# Editing a minibinder against a hemerythrin family protein

The site on this hemerythrin family protein from Bacteroidia posed a problem of mixed chemistry. Its mostly helical surface set aliphatic and aromatic side chains beside charged and polar ones, so a partner had to cover nonpolar groups without leaving their neighbors short of water or hydrogen bonds.

Target sequence: MIVKWTEELTVKNEKLDAEHQKWIQILNNFYEGLRDNKPKESLLELIQEMYDYTKYHFASEEEYMKSVNYPRLAEHQEKHRYFEGRIKEFYDRINDGKLVVSLEVTNFLKTWLINHIKGEDQQYSAHKG

Starting minibinder, 81 residues: SHNVSPAARRLIVPIADKMIEELLKYGIDDPETREPHFEVLARHFIRDNPGKIEKYFPGMTNDQIVDEFLEVYREIMRARQ

Modelled complex:
């Protein structure tokens, strides 16, 4: 396991917290696949699952932010589109790269995901519409 | 931790040092993230080198061998402080 859910990560929204936990689970599955020397096909399926779930989760977050009239929605959406684009690039990098390139991917995913939840997501959580 | 032979330790030290340098080269430098990624490298080494494992770590499980790699990793990181 590379990331553990803790209560520090809550955005005080039961649905979005559950989505963050599932997101973390998919990342941990990818890390464990690397640790356990899974075939590249299995790792690429996990990156595809990560991409698909990221799009689902970001749509869910953006819908919530709209519902509370969050004033910095467009800025937050730009960060979401950036991350989606980066995950899309990882498929080819993992497929073509050596093991350390896949570790670079897990490091980026973990760092971005945690910093986004602790940073930007806390801002919409604290917003009073 | 498990006690390994001096020969096994002489094998681990330069390998672990090189693994750490590679992680740092690729920007994996946060201690919370670096150690789990070192474990991945150690497990792949164990799987890729069955002859060395049989020779230097007889009767040890993969998890026990990984623990020895992690102990050496931690010693190296402390020495670099």

All structures and binding effects here were predicted by computation, not measured.

In the starting model, binder helix 2 lay across target Ile2, Tyr31, Leu34, Arg35, Leu99 and Leu103. Helix 1 met target Val100, and the connecting loop reached target Asn107 and Lys110.

## Isoleucine in place of Glu39, methionine in place of His44

Carrying these helix 2 edits, the modelled complex appeared far less stable than the starting one. His44 had hydrogen-bonded to the backbone of target Leu34 and rested against Asn37 and Leu99, while Glu39 had only grazed target Tyr31 and Arg35. The mutant could not be placed reliably. Methionine's inability to replace that hydrogen bond was a possible cause, though the edits were not separated.

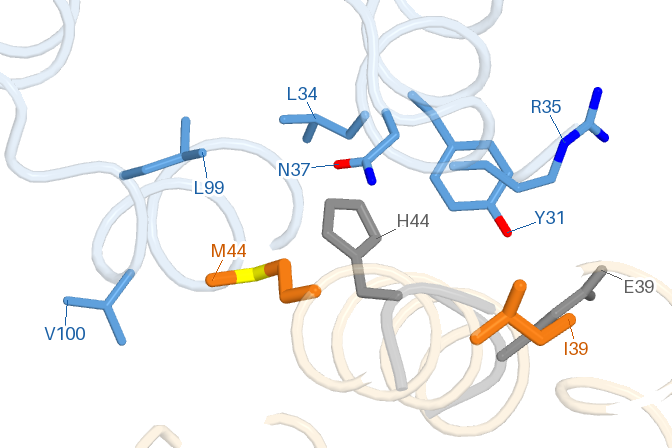
Methionine in place of His44 and isoleucine in place of Glu39 near target Tyr31, Leu34, Arg35 and Leu99, with old side chains gray, new ones orange and target residues blue. Throughout, dashed lines are the polar contacts of just the one model drawn; the discussion ignores those that don't recur across predictions.

## Glutamine in place of Met19, histidine in place of Tyr26, leucine in place of Pro36

Predicted affinity for this mutant was sharply down from the start. On helix 1, Tyr26 had leaned on target Val100, and Met19 had lacked a steady target partner. On helix 2, Pro36 had met target Ile2 and Tyr31. No dependable binding arrangement emerged, and this mutant alone could not show which edit was responsible.

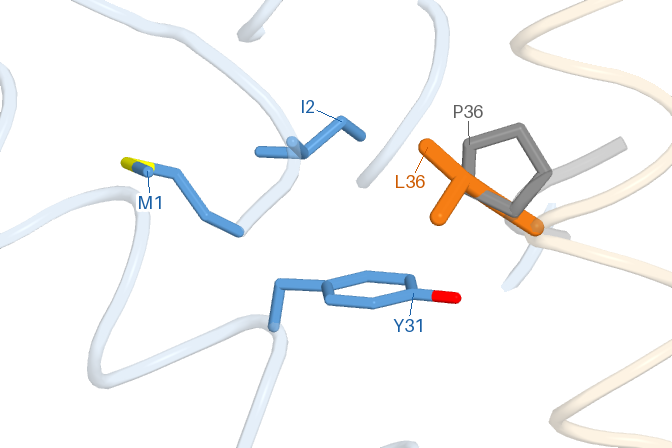
Leucine in place of Pro36, beside target Met1, Ile2 and Tyr31.

## Leucine in place of Ile28, isoleucine in place of His44

Our calculations indicated that this pair strongly disfavored complex formation relative to the start. Loop residue Ile28 had touched target Leu103, Glu104 and Asn107, but the new contacts were too uncertain to read. Isoleucine at 44 could not supply histidine's side-chain hydrogen bond, although the altered branching at 28 may also have mattered.

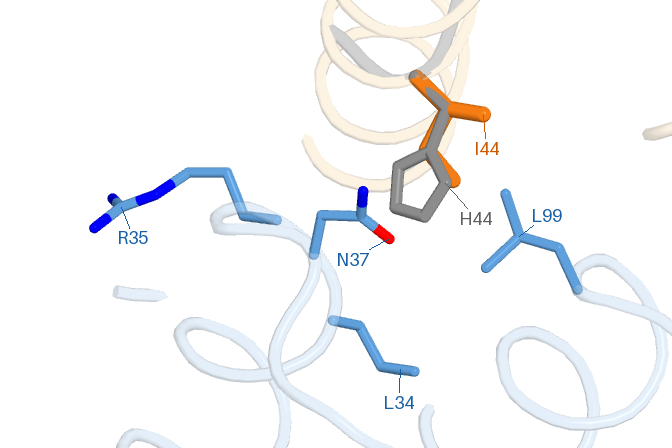
Isoleucine in place of His44, overlaid on the earlier pose near target Leu34, Asn37 and Leu99.

## Isoleucine in place of Tyr26, glutamine in place of Leu41, isoleucine in place of Arg47

These edits seemed to hurt predicted binding badly compared with the start, leaving the binder's position unresolved. Leu41 on helix 2 had lain against target Leu99 and Leu103, nonpolar company that would probably suit an amide poorly. However, the ring against target Val100 was also removed, as was an arginine that had brushed target Asp36 and Asn37.

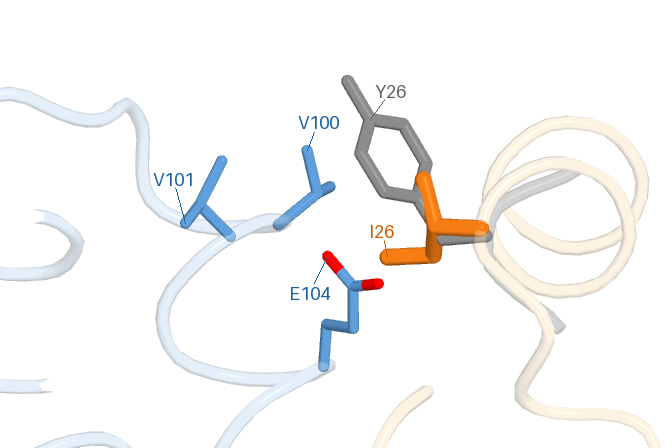
Isoleucine in place of Tyr26, overlaid on the earlier pose near target Val100, Val101 and Glu104.

## Glutamine in place of Met19

With this edit alone, predicted association deteriorated greatly from the start, and no trustworthy pose remained. Met19 had made no lasting target contact, so the interface offered no explanation; perhaps it supported the binder's own fold. This edit could have been enough to account for the earlier triple mutant that contained it.

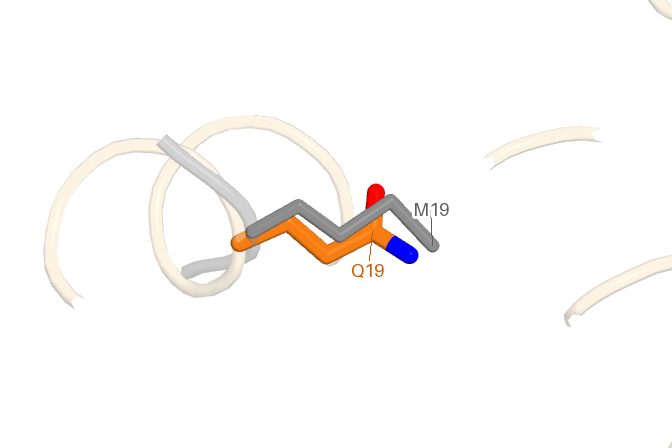
Glutamine in place of Met19, overlaid on the earlier pose, with no target residue near enough to draw.

## Isoleucine in place of Glu22

Carrying this helix 1 edit, the computed complex appeared less stable than the start, which remained the best design so far. Glu22 had rested on target Val100, whereas isoleucine scarcely reached it, and binder Leu41 lost contact with target Leu99. Reach may have mattered more here than hydrophobicity.

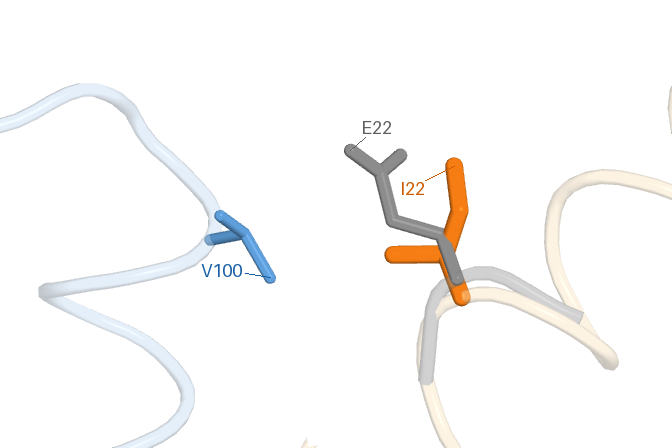
Isoleucine in place of Glu22, beside target Val100.

## Methionine in place of Ile12, leucine in place of Pro36, aspartate in place of Glu39

Predicted affinity was up on the start, and all three edits were carried forward. Asp39 formed a salt bridge with target Arg35, which the longer glutamate had only skimmed. Leu36 kept proline's contacts with target Ile2 and Tyr31, including the backbone hydrogen bond to Tyr31. Position 12 on helix 1 still had no steady partner, and binder His37 lost contact with target Asn107. The salt bridge was a plausible contributor, but no edit was tested alone.

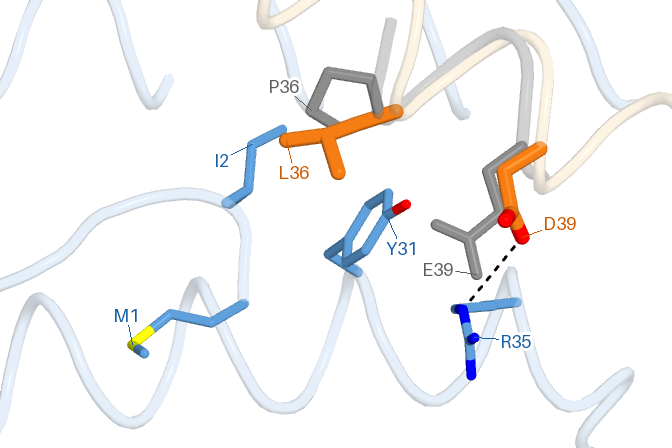
Leucine in place of Pro36 and aspartate in place of Glu39, with target Ile2, Tyr31 and Arg35.

## Histidine in place of Tyr26, glycine in place of Arg47

Our calculations indicated that these edits favored complex formation over the best design so far, and both were kept. Tyr26 had by now been touching target Val100 and Glu104. Histidine stayed against Val100 and hydrogen-bonded to Glu104, a natural pairing of a ring NH with an acidic residue. Glycine gave up the contact that Arg47 had been making with target Asn37. The new bond may have helped, though the two contributions could not be separated.

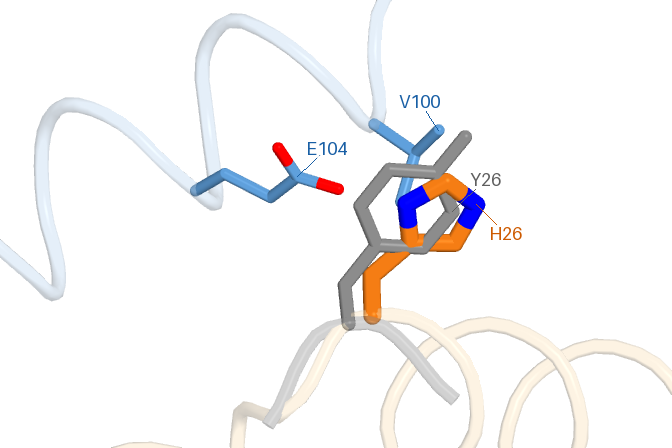
Histidine in place of Tyr26, with target Val100 and Glu104.

## Tyrosine in place of Leu36

This edit seemed to hurt greatly, putting predicted binding far below the best design so far. Tyrosine retained the packing against target Ile2 and Tyr31 and the backbone hydrogen bond, while binder His37 regained target Asn107. The contacts did not explain the loss, although the larger, rigid ring may have fitted awkwardly.

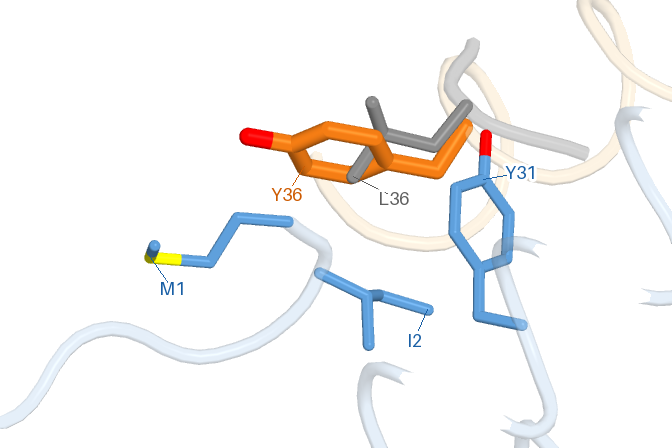
Tyrosine in place of Leu36, beside target Met1, Ile2 and Tyr31.

## Valine in place of Ile28, asparagine in place of Asp30

With these loop edits, modelled association seemed weaker than in the best design so far. Ile28 had spanned target Leu103 and Asn107, but the shorter valine reached only Asn107. Asp30 no longer held its original salt bridge to target Lys110, and asparagine found no steady partner either. Reduced cover of Leu103 was one possible cause, with the removed charge another.

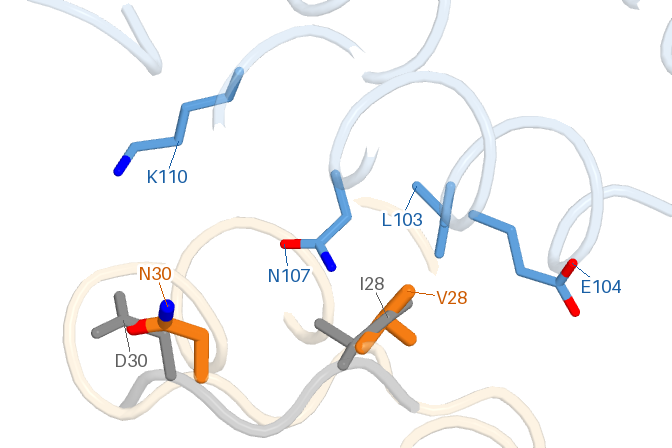
Valine in place of Ile28 and asparagine in place of Asp30, near target Leu103, Asn107 and Lys110.

## Glutamine in place of His44

Carrying glutamine here, the predicted complex appeared far less stable than the best design so far. Contact with target Leu99 survived, but the hydrogen bond to the target Leu34 backbone and the packing against Asn37 disappeared. Since glutamine can also donate hydrogen bonds, histidine's ring geometry probably mattered, consistent with the earlier mutants bearing methionine or isoleucine here.

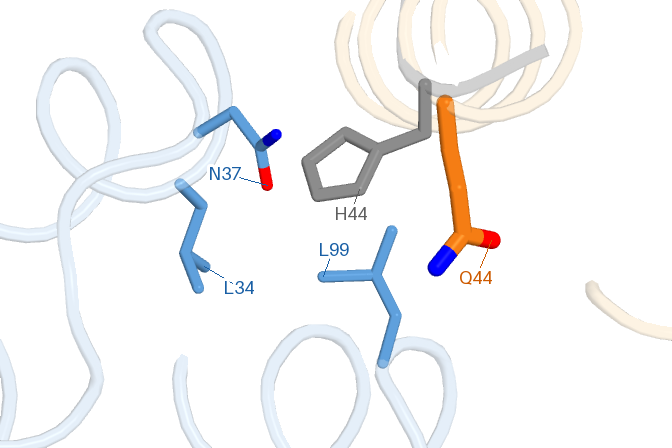
Glutamine in place of His44, with target Leu34, Asn37 and Leu99.

## Leucine in place of His37

Predicted affinity rose above the best design so far, and this helix 2 edit was retained. His37 had touched target Leu103 and Thr106 and hydrogen-bonded to the Leu103 backbone. Leucine gave up the bond, kept both neighbors and added target Tyr31. Elsewhere, binder Glu22 regained target Val100 while binder Leu41 lost Leu99. Nonpolar packing in this largely hydrophobic spot apparently outweighed the hydrogen bond.

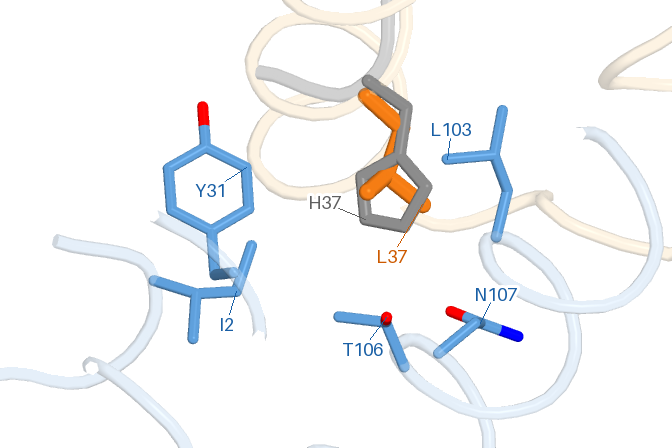
Leucine in place of His37, among target Tyr31, Leu103 and Thr106.

## Arginine in place of Val40

Our calculations indicated that arginine strongly disfavored complex formation relative to the best design so far. Val40 on helix 2 had nestled among target Tyr31, Leu34, Arg35, Leu99 and Leu103. The mutant had no credible placement, plausibly because a long cation could not be accommodated in a mostly nonpolar pocket bordered by another arginine.

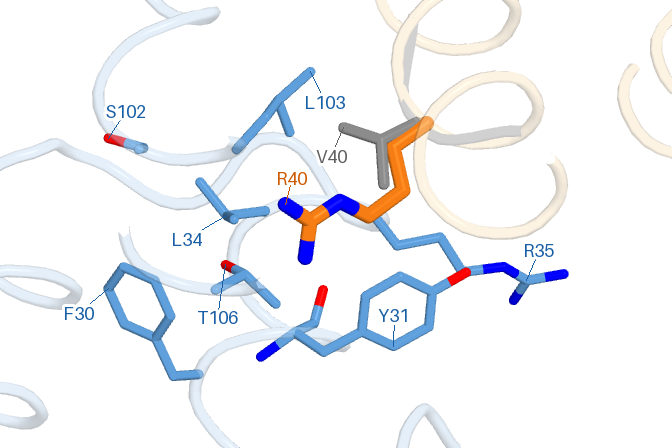
Arginine in place of Val40, overlaid on the earlier pose among target Tyr31, Leu34, Arg35 and Leu103.

## Lysine in place of Glu22, histidine in place of Thr33, tyrosine in place of Arg43

This combination seemed to do considerable harm to predicted binding against the best design so far. Lys22 still met target Val100. Thr33 on helix 2 had touched target Asn107 and Lys110, hydrogen-bonding to the latter; histidine bonded to both and lay against Lys110 and Thr111. Tyr43 kept contact with target Arg35 while removing a like-charge pairing. Binder Val40 lost target Leu99, but the otherwise attractive contacts did not account for so large a decline.

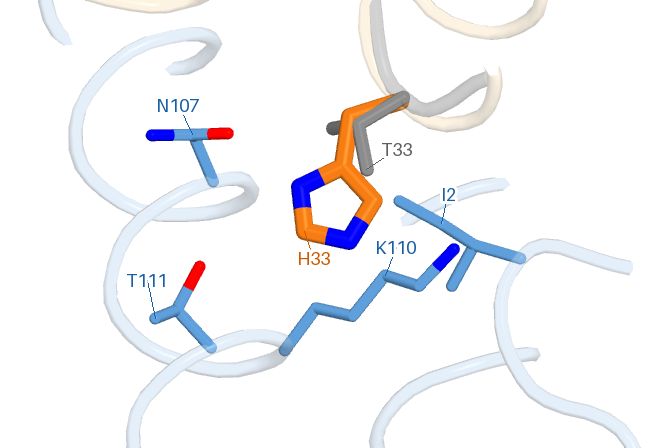
Histidine in place of Thr33, near target Asn107, Lys110 and Thr111.

## Phenylalanine in place of Leu36

With phenylalanine, computed association fell far below the best design so far. The ring touched target Ile2, Tyr31 and now Arg35, but the backbone hydrogen bond to Tyr31 vanished. Binder Leu37 and Val40 both lost target Tyr31, and binder Glu22 lost Val100. In exchange, binder Asp30 formed a salt bridge with target Lys110 and binder Leu41 regained Leu99. Together with the tyrosine result, this suggested that an aromatic ring was too bulky here.

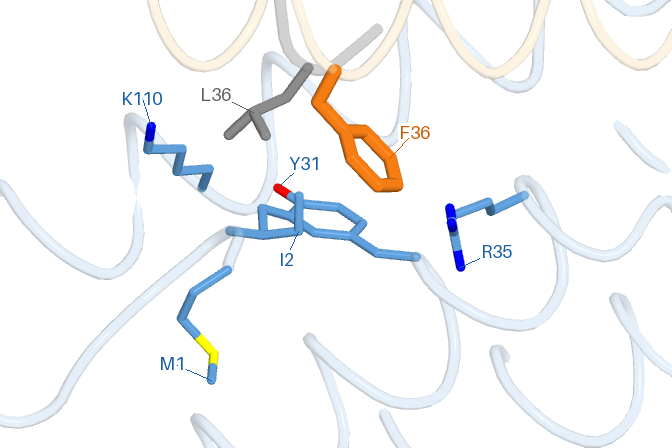
Phenylalanine in place of Leu36, near target Ile2, Tyr31 and Arg35.

## Methionine in place of Ile28, valine in place of Leu36

Carrying this pair, the modelled complex appeared less stable than the best design so far. Met28 added target Glu104 to the loop's contacts with Leu103 and Asn107, Val36 preserved leucine's interactions, and binder Leu41 regained target Leu99. These contacts left the decline unexplained. Methionine's flexibility or valine's lower helix propensity might have contributed.

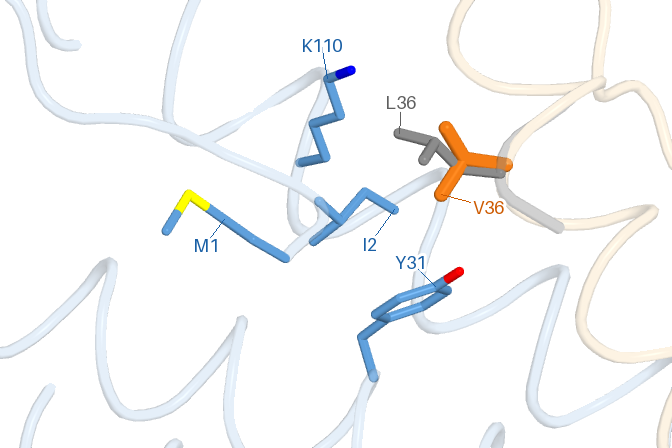
Valine in place of Leu36, near target Ile2, Tyr31 and Lys110.

## Lysine in place of Val40

Predicted affinity was steeply down from the best design so far, with no reliable pose to replace valine's seat between target Tyr31, Leu34, Leu99 and Leu103. As with arginine, the likely costs were excess length and burial of a positive charge near target Arg35.

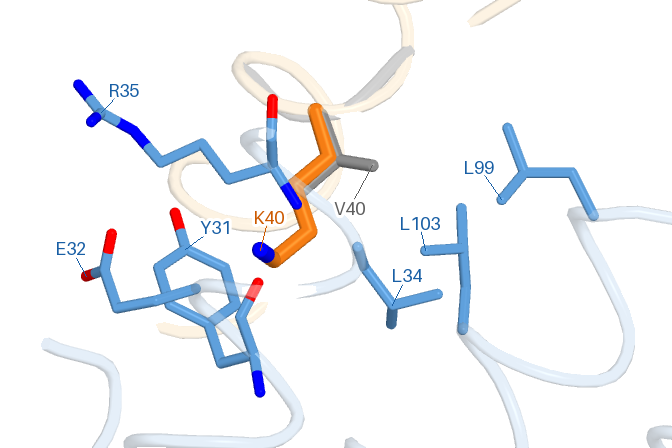
Lysine in place of Val40, overlaid on the earlier pose among target Tyr31, Leu34, Arg35, Leu99 and Leu103.

## Phenylalanine in place of Leu23, lysine in place of Leu37, isoleucine in place of Val40

Our calculations indicated that this mutant formed the complex far less favorably than the best design so far, and its contacts could not be assigned. Leu23 on helix 1 had only grazed target Leu103, while Leu37 and Val40 had both pressed against target Tyr31 and Leu103. Charge at 37 or added bulk at 23 or 40 could have disturbed that cluster.

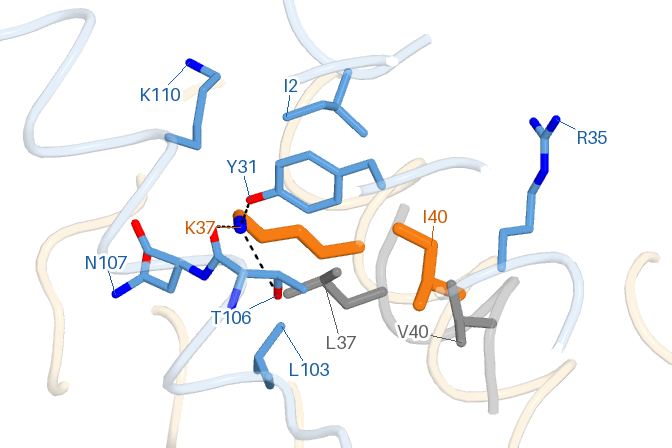
Isoleucine in place of Val40 and lysine in place of Leu37, near target Tyr31, Arg35, Leu103 and Thr106.

## Threonine in place of Ile15, tyrosine in place of His26, methionine in place of Leu36

These edits seemed to hurt severely, with predicted binding far behind the best design so far and the binder's placement uncertain. They removed the histidine bonded to target Glu104 and the leucine against target Ile2 and Tyr31. Ile15 on helix 1 had no persistent target contact but may have supported the fold. Any of the three could have contributed.

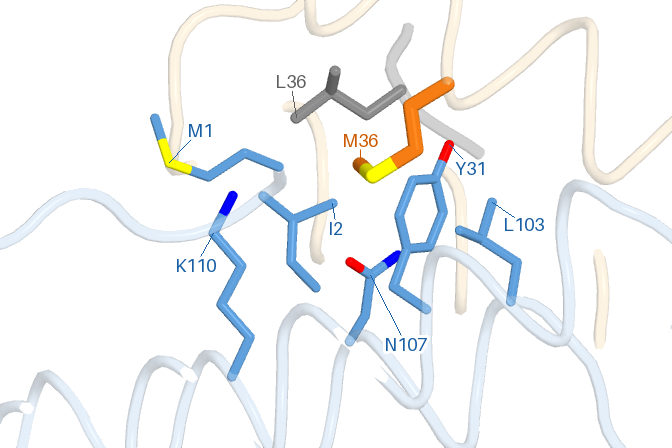
Methionine in place of Leu36, near target Ile2, Tyr31 and Leu103.

## The final design and what the predictions favored

The best design overall carried methionine in place of Ile12, histidine in place of Tyr26, leucine in place of both Pro36 and His37, aspartate in place of Glu39 and glycine in place of Arg47. It was predicted to bind far better than the start, with a confidently modelled interface.

Final sequence: SHNVSPAARRLMVPIADKMIEELLKHGIDDPETRELLFDVLARHFIGDNPGKIEKYFPGMTNDQIVDEFLEVYREIMRARQ

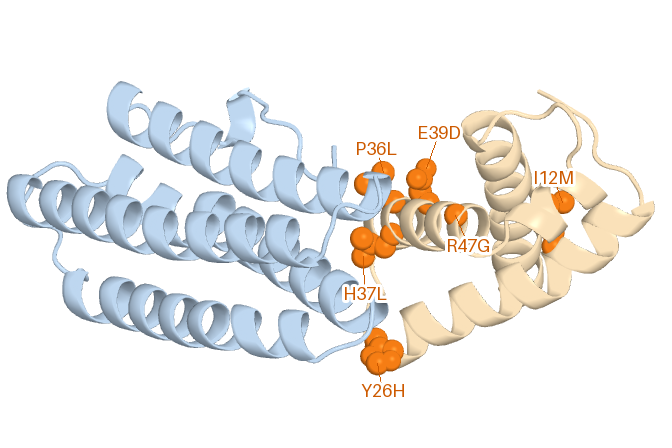
The whole final complex, with the target pale blue, the binder pale orange and side chains that differ from the start as orange spheres.

The predictions favored an aliphatic center on binder helix 2: Leu36 against target Ile2 and Tyr31, Leu37 among target Tyr31, Leu103 and Thr106, and compact Val40 in the neighboring pocket. Binder Leu41 and loop residue Ile28 added cover over target Leu103, and Glu22 reached target Val100.

Around that center, they favored well-placed polar groups. The clearest case was binder His44, bonded to the backbone of target Leu34. Binder Asp39 paired with target Arg35 and binder His26 with target Glu104, though each arrived alongside other edits, while binder Thr33 hydrogen-bonded to target Lys110.

Single edits to the binder argued against aromatic rings at 36, long cations at 40, isoleucine at 22 and glutamine at either 44 or 19, even though Met19 lay outside the interface. Extra contacts alone did not ensure better predicted binding; the models appeared to favor side chains whose size and polarity matched their own patch of the target.